The target is a bacterial anti-sigma factor antagonist, or possibly one domain of it. The site is a largely hydrophobic stretch of helical surface and adjoining loops, with a few charged residues. The binder is a nanobody (VHH), and numbering runs sequentially along each chain rather than following an antibody scheme.

Target sequence: MAVFQYSSTKHGGVTVIHIGGSLDAETSPKFDSKIKGEIDKGARKIVCNMAHLDYIASAGLGVLIAANDILSKQGGEIRLSAMNEKIKKIFKLLGFIRLFKLFESDQKAIDSFKGL

Starting nanobody: QVQLVETGGGLVQAGGSLRLSCAASGNIDSILGIGWFRQAPGKQRELVAAIILGRIANYADSVKGRFTISRDNTKGSVYLQMNSLKPEDTAVYYCAAMDLPPENNLIEYWGRGTQVTVSS

In silico complex, binder last:
Amino acid sequence: MAVFQYSSTKHGGVTVIHIGGSLDAETSPKFDSKIKGEIDKGARKIVCNMAHLDYIASAGLGVLIAANDILSKQGGEIRLSAMNEKIKKIFKLLGFIRLFKLFESDQKAIDSFKGL
Amino acid sequence: QVQLVETGGGLVQAGGSLRLSCAASGNIDSILGIGWFRQAPGKQRELVAAIILGRIANYADSVKGRFTISRDNTKGSVYLQMNSLKPEDTAVYYCAAMDLPPENNLIEYWGRGTQVTVSS
Repeated sequence: MAVFQYSSTKHGGVTVIHIGGSLDAETSPKFDSKIKGEIDKGARKIVCNMAHLDYIASAGLGVLIAANDILSKQGGEIRLSAMNEKIKKIFKLLGFIRLFKLFESDQKAIDSFKGL
Repeated sequence: QVQLVETGGGLVQAGGSLRLSCAASGNIDSILGIGWFRQAPGKQRELVAAIILGRIANYADSVKGRFTISRDNTKGSVYLQMNSLKPEDTAVYYCAAMDLPPENNLIEYWGRGTQVTVSS
């Protein structure tokens, strides 16, 4: 199984996170710790790039929802970029995609925060 | 292995109420989501309401404020309370569940459907 990879960079007022590999019950706690750390350091506008994410289970989806809930109380938001078609089908089927704004690229997602 | 059986459909006058039940057999506690879809004649099947990750209720805009999805964890049943029914709610209603096992192969479980008819 692929391991979980995480990196972050800043583009002005936007924190861009790249996640890769697998988000399952074993790796999701690491993702949770990392993204909550970004919020604790003051991140409010977050782009989560999913281009290299091979697998996501309910635990990983739960981390995204929990982080977005925290951010919404602080005037922020997570926006998603570069989701592959397999995972996108999962998001669309149950209407899960309605919980997040999805963009084809990091730059489009970053640009979407202009005017906030 | 999950099996879903819908009950509670029927004929009701506009403005009335119905409660749909979905009896689930098998282990649904780890399922990504479970909920209700509907298909009217000549239309594509559409999401009505779902419980995602065991706790988050998501609704189609057309039913917000009128329909409520709930789950009885002791029985493993999922319910759709439909109030203020309109003729456009007429459709076959399907219970559906999705599971995403470790190999990332989406598994969809569907019931046979129950007819809801709302007369004007």

On the target, the helices contribute S58, L61, G62, I65, A66, K86, I90, L93, L94, F96, R98 and L99, and the loops contribute D54, Y55, I56, A57 and G95. All structures and binding outcomes here are computed, not measured. Each mutant is built on the best design so far and compared with it. At first that is the starting nanobody, which cannot be placed reliably on the target.

## Mutant 1: G33K, L106F

With G33K and L106F applied, predicted binding goes down. The mutations add a long, charged side chain to CDR1 and an aromatic ring to CDR3. Neither parent nor mutant docks reliably, so contacts cannot explain the drop. Both are discarded.

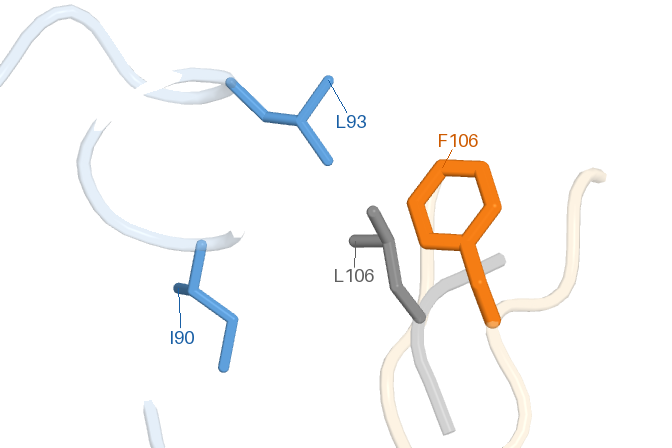
L106F near target I90 and L93, with the old side chain in gray, the new one in orange and target residues in blue. Dashes in these pictures mark polar contacts in a single prediction; the discussion ignores those that don't recur across predictions.

## Mutant 2: S30D, N58T, Y59I, L106E

In the S30D, N58T, Y59I, L106E mutant, modelled recognition of the target is poorer. CDR1 and CDR3 each gain an acid, while CDR2 gains two β-branched residues and loses a ring. The placement stays uncertain, and none is kept.

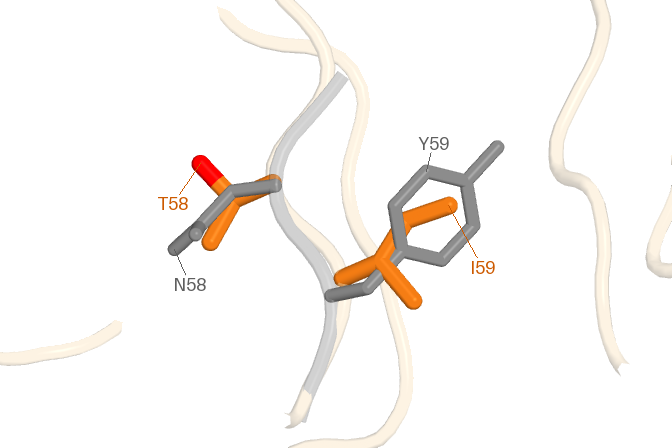
N58T and Y59I, with the old binder laid onto the new pose and no target residue close enough to draw.

## Mutant 3: L32I, Y59I, L106K

The L32I, Y59I, L106K mutant is predicted to bind worse, again without a dependable pose. Binder position 106 has now taken a ring, an acid and a base without benefit, though always alongside other mutations. The starting design stays.

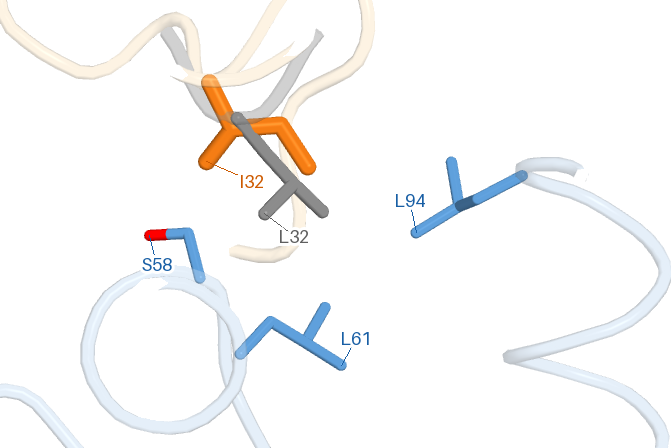
L32I near target S58, L61 and L94, with the old binder laid onto the new pose.

## Mutant 4: L32I, I52Y, R55N, E108D

Next come L32I, I52Y, R55N and E108D, which together hurt predicted binding. CDR2 gains a bulky ring and loses a positive charge, while the CDR1 and CDR3 changes are conservative. No trustworthy interface emerges to explain the result, and all four are dropped.

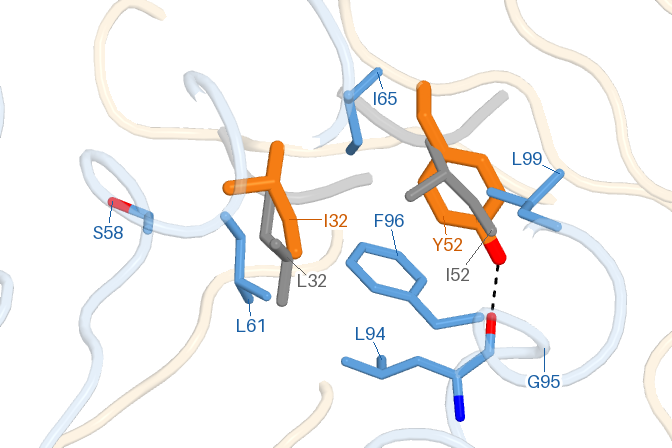
L32I and I52Y near target L61, I65, L94 and F96, with the old binder laid onto the new pose.

## Mutant 5: I52L, I56V

The binder with I52L and I56V is expected to bind more tightly than the best design so far. A defined pose now appears. In CDR2, L52 rests against target L94, F96 and L99, and V56 against target I65 and L99. Both mutations keep the hydrophobic character and alter only shape: leucine moves the branch away from the backbone, and valine is one carbon shorter. A closer fit to this nonpolar patch is the likely reason, though the two contributions cannot be separated. Both are carried forward.

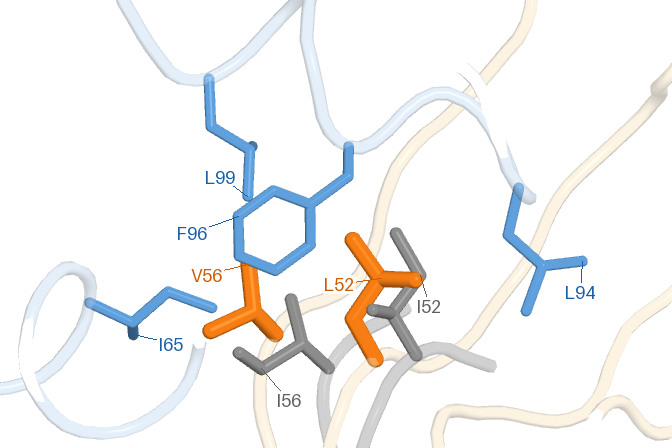
I52L and I56V with target I65, L94, F96 and L99.

## Mutant 6: A50G, Y59T, N105F, L106V

If A50G, Y59T, N105F and L106V are introduced, computed binding falls steeply and the pose dissolves. In the parent, A50 touches target L94, Y59 makes a backbone hydrogen bond to target R98, N105 grazes target Y55, and L106 lies against target L93. Three of the mutations shrink residues at the interface, which may loosen it, but no single one can be blamed. The set is dropped.

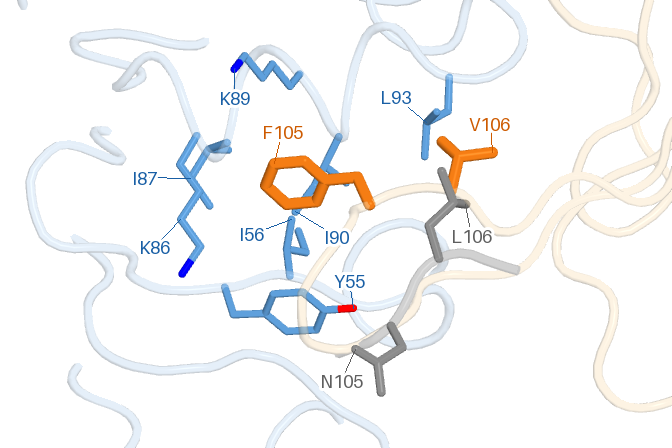
N105F and L106V near target Y55, K86, I90 and L93, with the mutant laid onto the earlier design's pose.

## Mutant 7: L52N, L53P

In the L52N, L53P mutant, predicted recognition is far poorer, with no settled placement. The parent's adjacent CDR2 leucines cover target L94, F96 and L99 from position 52, and target S58, L61 and F96 from position 53. Asparagine brings a polar amide to that greasy surface, and proline constrains the loop backbone, so either could be responsible. Both leucines stay.

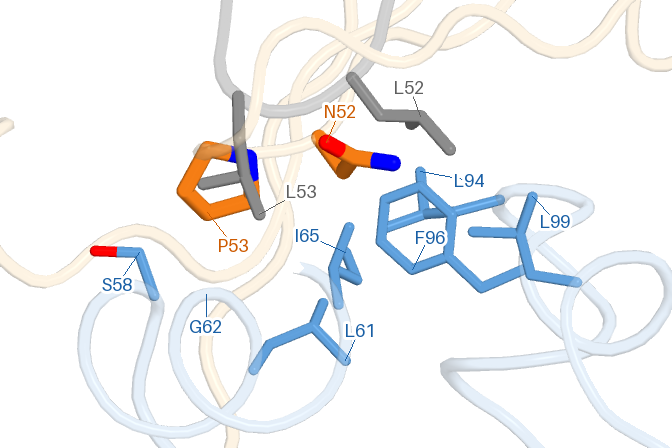
L52N and L53P with target L61, I65, L94, F96 and L99.

## Mutant 8: S30Y, G33M, V56F, P101E

The S30Y, G33M, V56F, P101E mutant binds worse in the prediction and has no reliable pose. The parent's S30, G33 and P101 only brush the target, at S58, L94 and Y55/A57 respectively, while V56 sits against target I65 and L99. Every replacement is larger, so crowding is a plausible cause. None is kept.

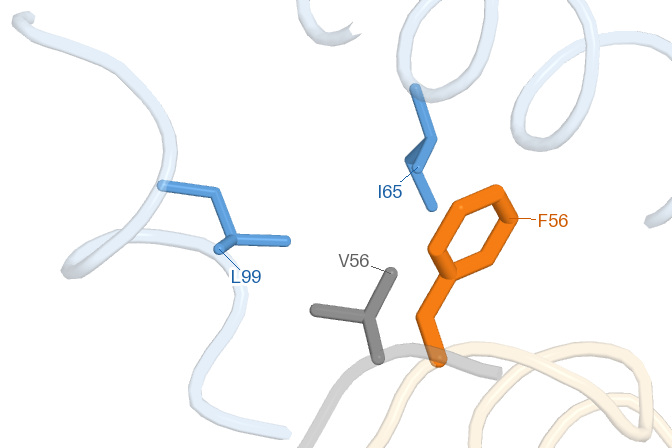
V56F with target I65 and L99.

## Mutant 9: L52I, N104D

Now take L52I and N104D, which badly hurt modelled binding and leave the placement uncertain. L52I restores the original isoleucine at the contact with target L94, F96 and L99. N104D puts a charge on a CDR3 residue that only skims target Y55. Losing the pose despite keeping V56 suggests that leucine's shape matters at position 52, although the new acid may share the blame. Both are discarded.

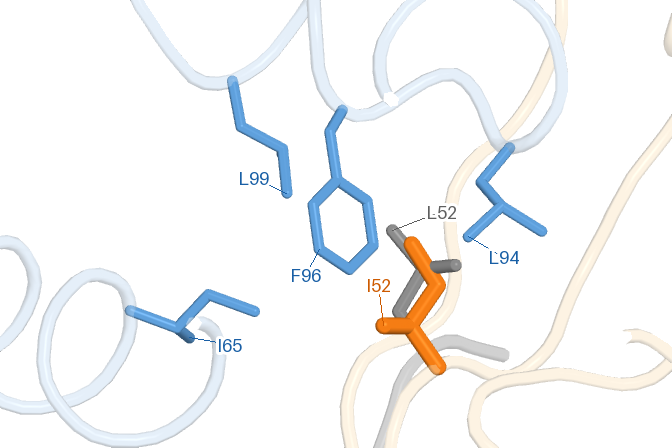
L52I with target I65, L94, F96 and L99.

## Mutant 10: L53I, L100F

The binder with L53I and L100F is predicted to bind about as tightly as the best design so far. In CDR3, L100 lies against target A57 and I90, whereas F100 reaches target Y55, I87 and I90 and makes a backbone hydrogen bond to Y55. In CDR2, I53 keeps none of leucine's steady contacts with target S58, L61 and F96. Binder L32 trades target L93 for A57 and I90, and framework F37 and L47 leave target L94. Gains and losses appear to cancel, and neither mutation is kept.

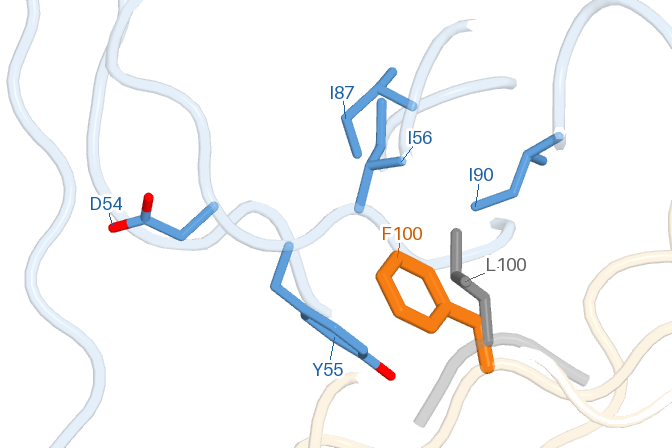
L100F near target Y55, I56, I87 and I90, with the old binder laid onto the new pose.

## Mutant 11: E103T, L106V

With E103T and L106V applied to CDR3, predicted binding goes up. Position 103 has no steady target contact before or after, and V106 meets target L93 just as leucine did. The one gain is in CDR1, where L32 now reaches target L61. The loops may settle differently, but the contacts explain little. Both mutations are carried forward, and L106V is evidently tolerable outside the combination in mutant 6.

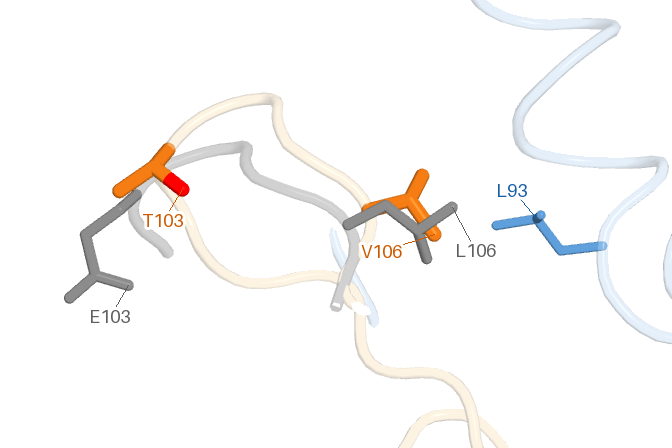
L106V and E103T, with target L93.

## Mutant 12: L32V, M98F

In the L32V, M98F mutant, computed recognition is much poorer, and the binder no longer docks convincingly. In the parent, CDR1's L32 touches target L61 and L93, and CDR3's M98 touches target L93 and L94. Shortening one side chain while stiffening the other may disturb their joint fit around target L93. The pair is dropped.

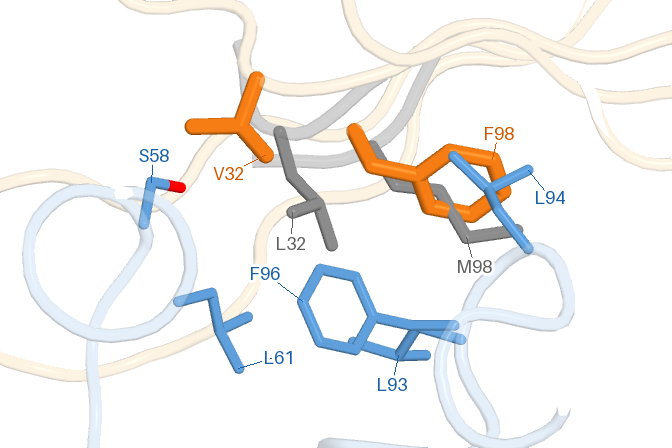
L32V and M98F near target L61, L93, L94 and F96, with the mutant laid onto the earlier design's pose.

## Mutant 13: G33T, M98F

The G33T, M98F mutant is predicted to bind far worse, although it retains a pose. Where glycine only grazes target L94, T33 presses against it and hydrogen-bonds to its backbone. F98, however, makes only glancing contact with target L93 and L94, where methionine sits snugly. Binder L32 moves from target L61 to S58, and framework F37 and L47 lose target L94 as L100 gains it. M98F is common to this mutant and the previous one, so it may suit this parent poorly. Neither mutation is kept.

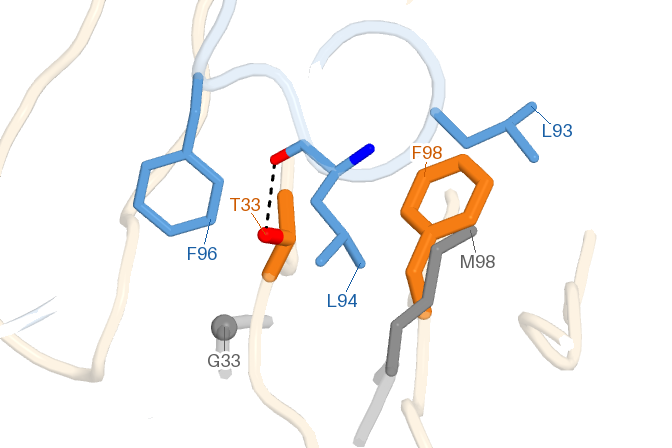
M98F and G33T with target L93, L94 and F96.

## Mutant 14: L32V, G33T, N58D

Consider L32V, G33T and N58D, which together greatly help predicted binding. The pose shifts. Binder position 32 moves from target L61 and L93 to L94 and F96, and T33 again touches target L94 and hydrogen-bonds to its backbone. In CDR2, N58's hydrogen bonds to the backbone of target L94 and G95 give way to a salt bridge between D58 and target R98.

Binder F37, L47 and A50 leave target L94, but L47 now lies against target R98, and P102 gains a backbone hydrogen bond to target Y55. The charge pair may anchor the new pose, though N58D is not tested alone. L32V and G33T each fared badly beside M98F, so their value seems to depend on their partners. All three are carried forward.

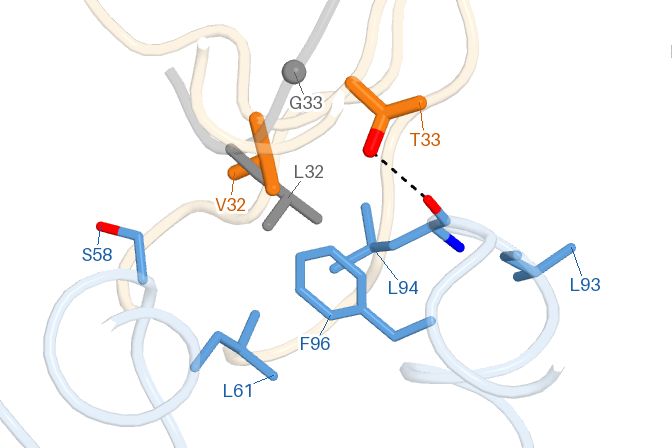
L32V and G33T with target S58, L61, L93, L94 and F96.

## Mutant 15: L53S, R55D

The binder with L53S and R55D is expected to bind far less tightly than the best design so far, and its placement becomes unreliable. L53 covers target L61, I65 and F96, which a small, polar serine cannot do. Binder R55 has no steady target contact, so the lost hydrophobic cover is the likelier cause, although the charge reversal could also affect CDR2. Both are discarded.

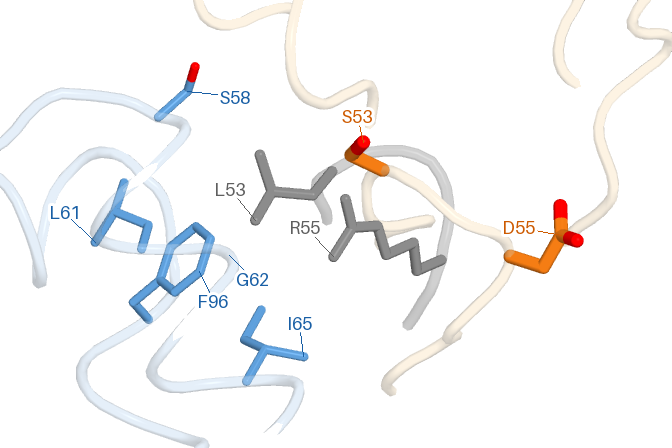
L53S and R55D near target L61, I65 and F96, with the mutant laid onto the earlier design's pose.

## Mutant 16: D29S, M98F, D99E, N105K

If D29S, M98F, D99E and N105K are introduced, modelled binding goes up. Binder positions 29, 99 and 105 make no steady target contact in either form. M98 lies against target L94, while F98 only brushes target L93 and L94, so the contacts do not account for the gain. Loop shape or the more positive net charge might contribute. Phenylalanine at binder position 98 is at least tolerated in this setting, and all four are carried forward.

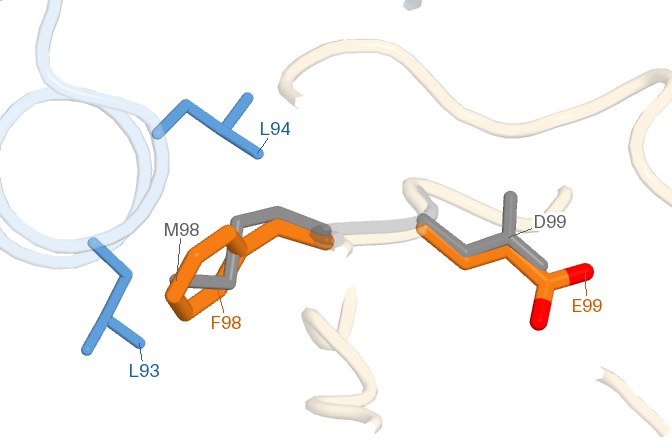
M98F and D99E with target L93 and L94.

## Mutant 17: D58E, F98W, P101N, N104R

In the D58E, F98W, P101N, N104R mutant, predicted recognition is far poorer, and no dependable pose remains. The parent's N104 is by now well embedded: it touches target Y55, K86 and I90 and hydrogen-bonds to target K86 and the backbone of target I56. Arginine is much longer and could repel K86. D58E lengthens the acid paired with target R98, while F98W and P101N alter CDR3 residues with only light contact. Any of these may contribute, and none is kept.

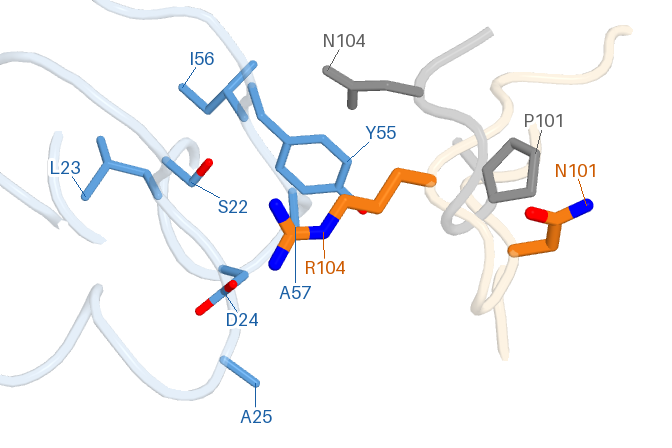
N104R and P101N near target Y55, I56 and A57, with the mutant laid onto the earlier design's pose.

## What the target wants

The best design overall is mutant 16, which accumulates the mutations of mutants 5, 11, 14 and 16. It has a confidently modelled interface and is predicted to bind far better than the start.

Final nanobody: QVQLVETGGGLVQAGGSLRLSCAASGNISSIVTIGWFRQAPGKQRELVAAILLGRVADYADSVKGRFTISRDNTKGSVYLQMNSLKPEDTAVYYCAAFELPPTNKVIEYWGRGTQVTVSS

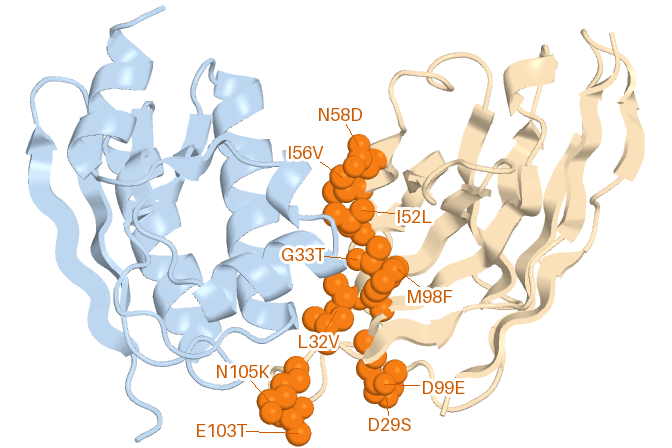
The whole final complex, with the target in pale blue, the binder in pale orange and side chains that differ from the start as orange spheres.

The predictions favor medium-sized aliphatic side chains over the target's hydrophobic patch. In CDR2, L52 covers target G95, F96 and L99, L53 covers target L61 and F96, and V56 covers target I65 and L99. CDR1's V32 meets target L94 and F96. In CDR3, L100 and V106 share target I90 and L94, with L100 also reaching target A57 and V106 reaching target L93.

Around this core, the predictions favor short polar side chains with specific partners. T33 hydrogen-bonds to the backbone of target L94, and N104 to target K86 and the backbone of target I56. D58 forms a salt bridge with target R98, which is also held by framework L47 and the backbone of binder Y59. The backbone of binder P102 bonds to target Y55.

The predictions disfavor mutants with polar residues at binder positions 52 or 53, isoleucine or tyrosine at 52, long side chains at 33, a ring at 56, or a charge at 104. Every mutant carries several mutations, so these preferences are inferences, and as binder positions 32, 33 and 98 show, the same residue can fare differently with different partners.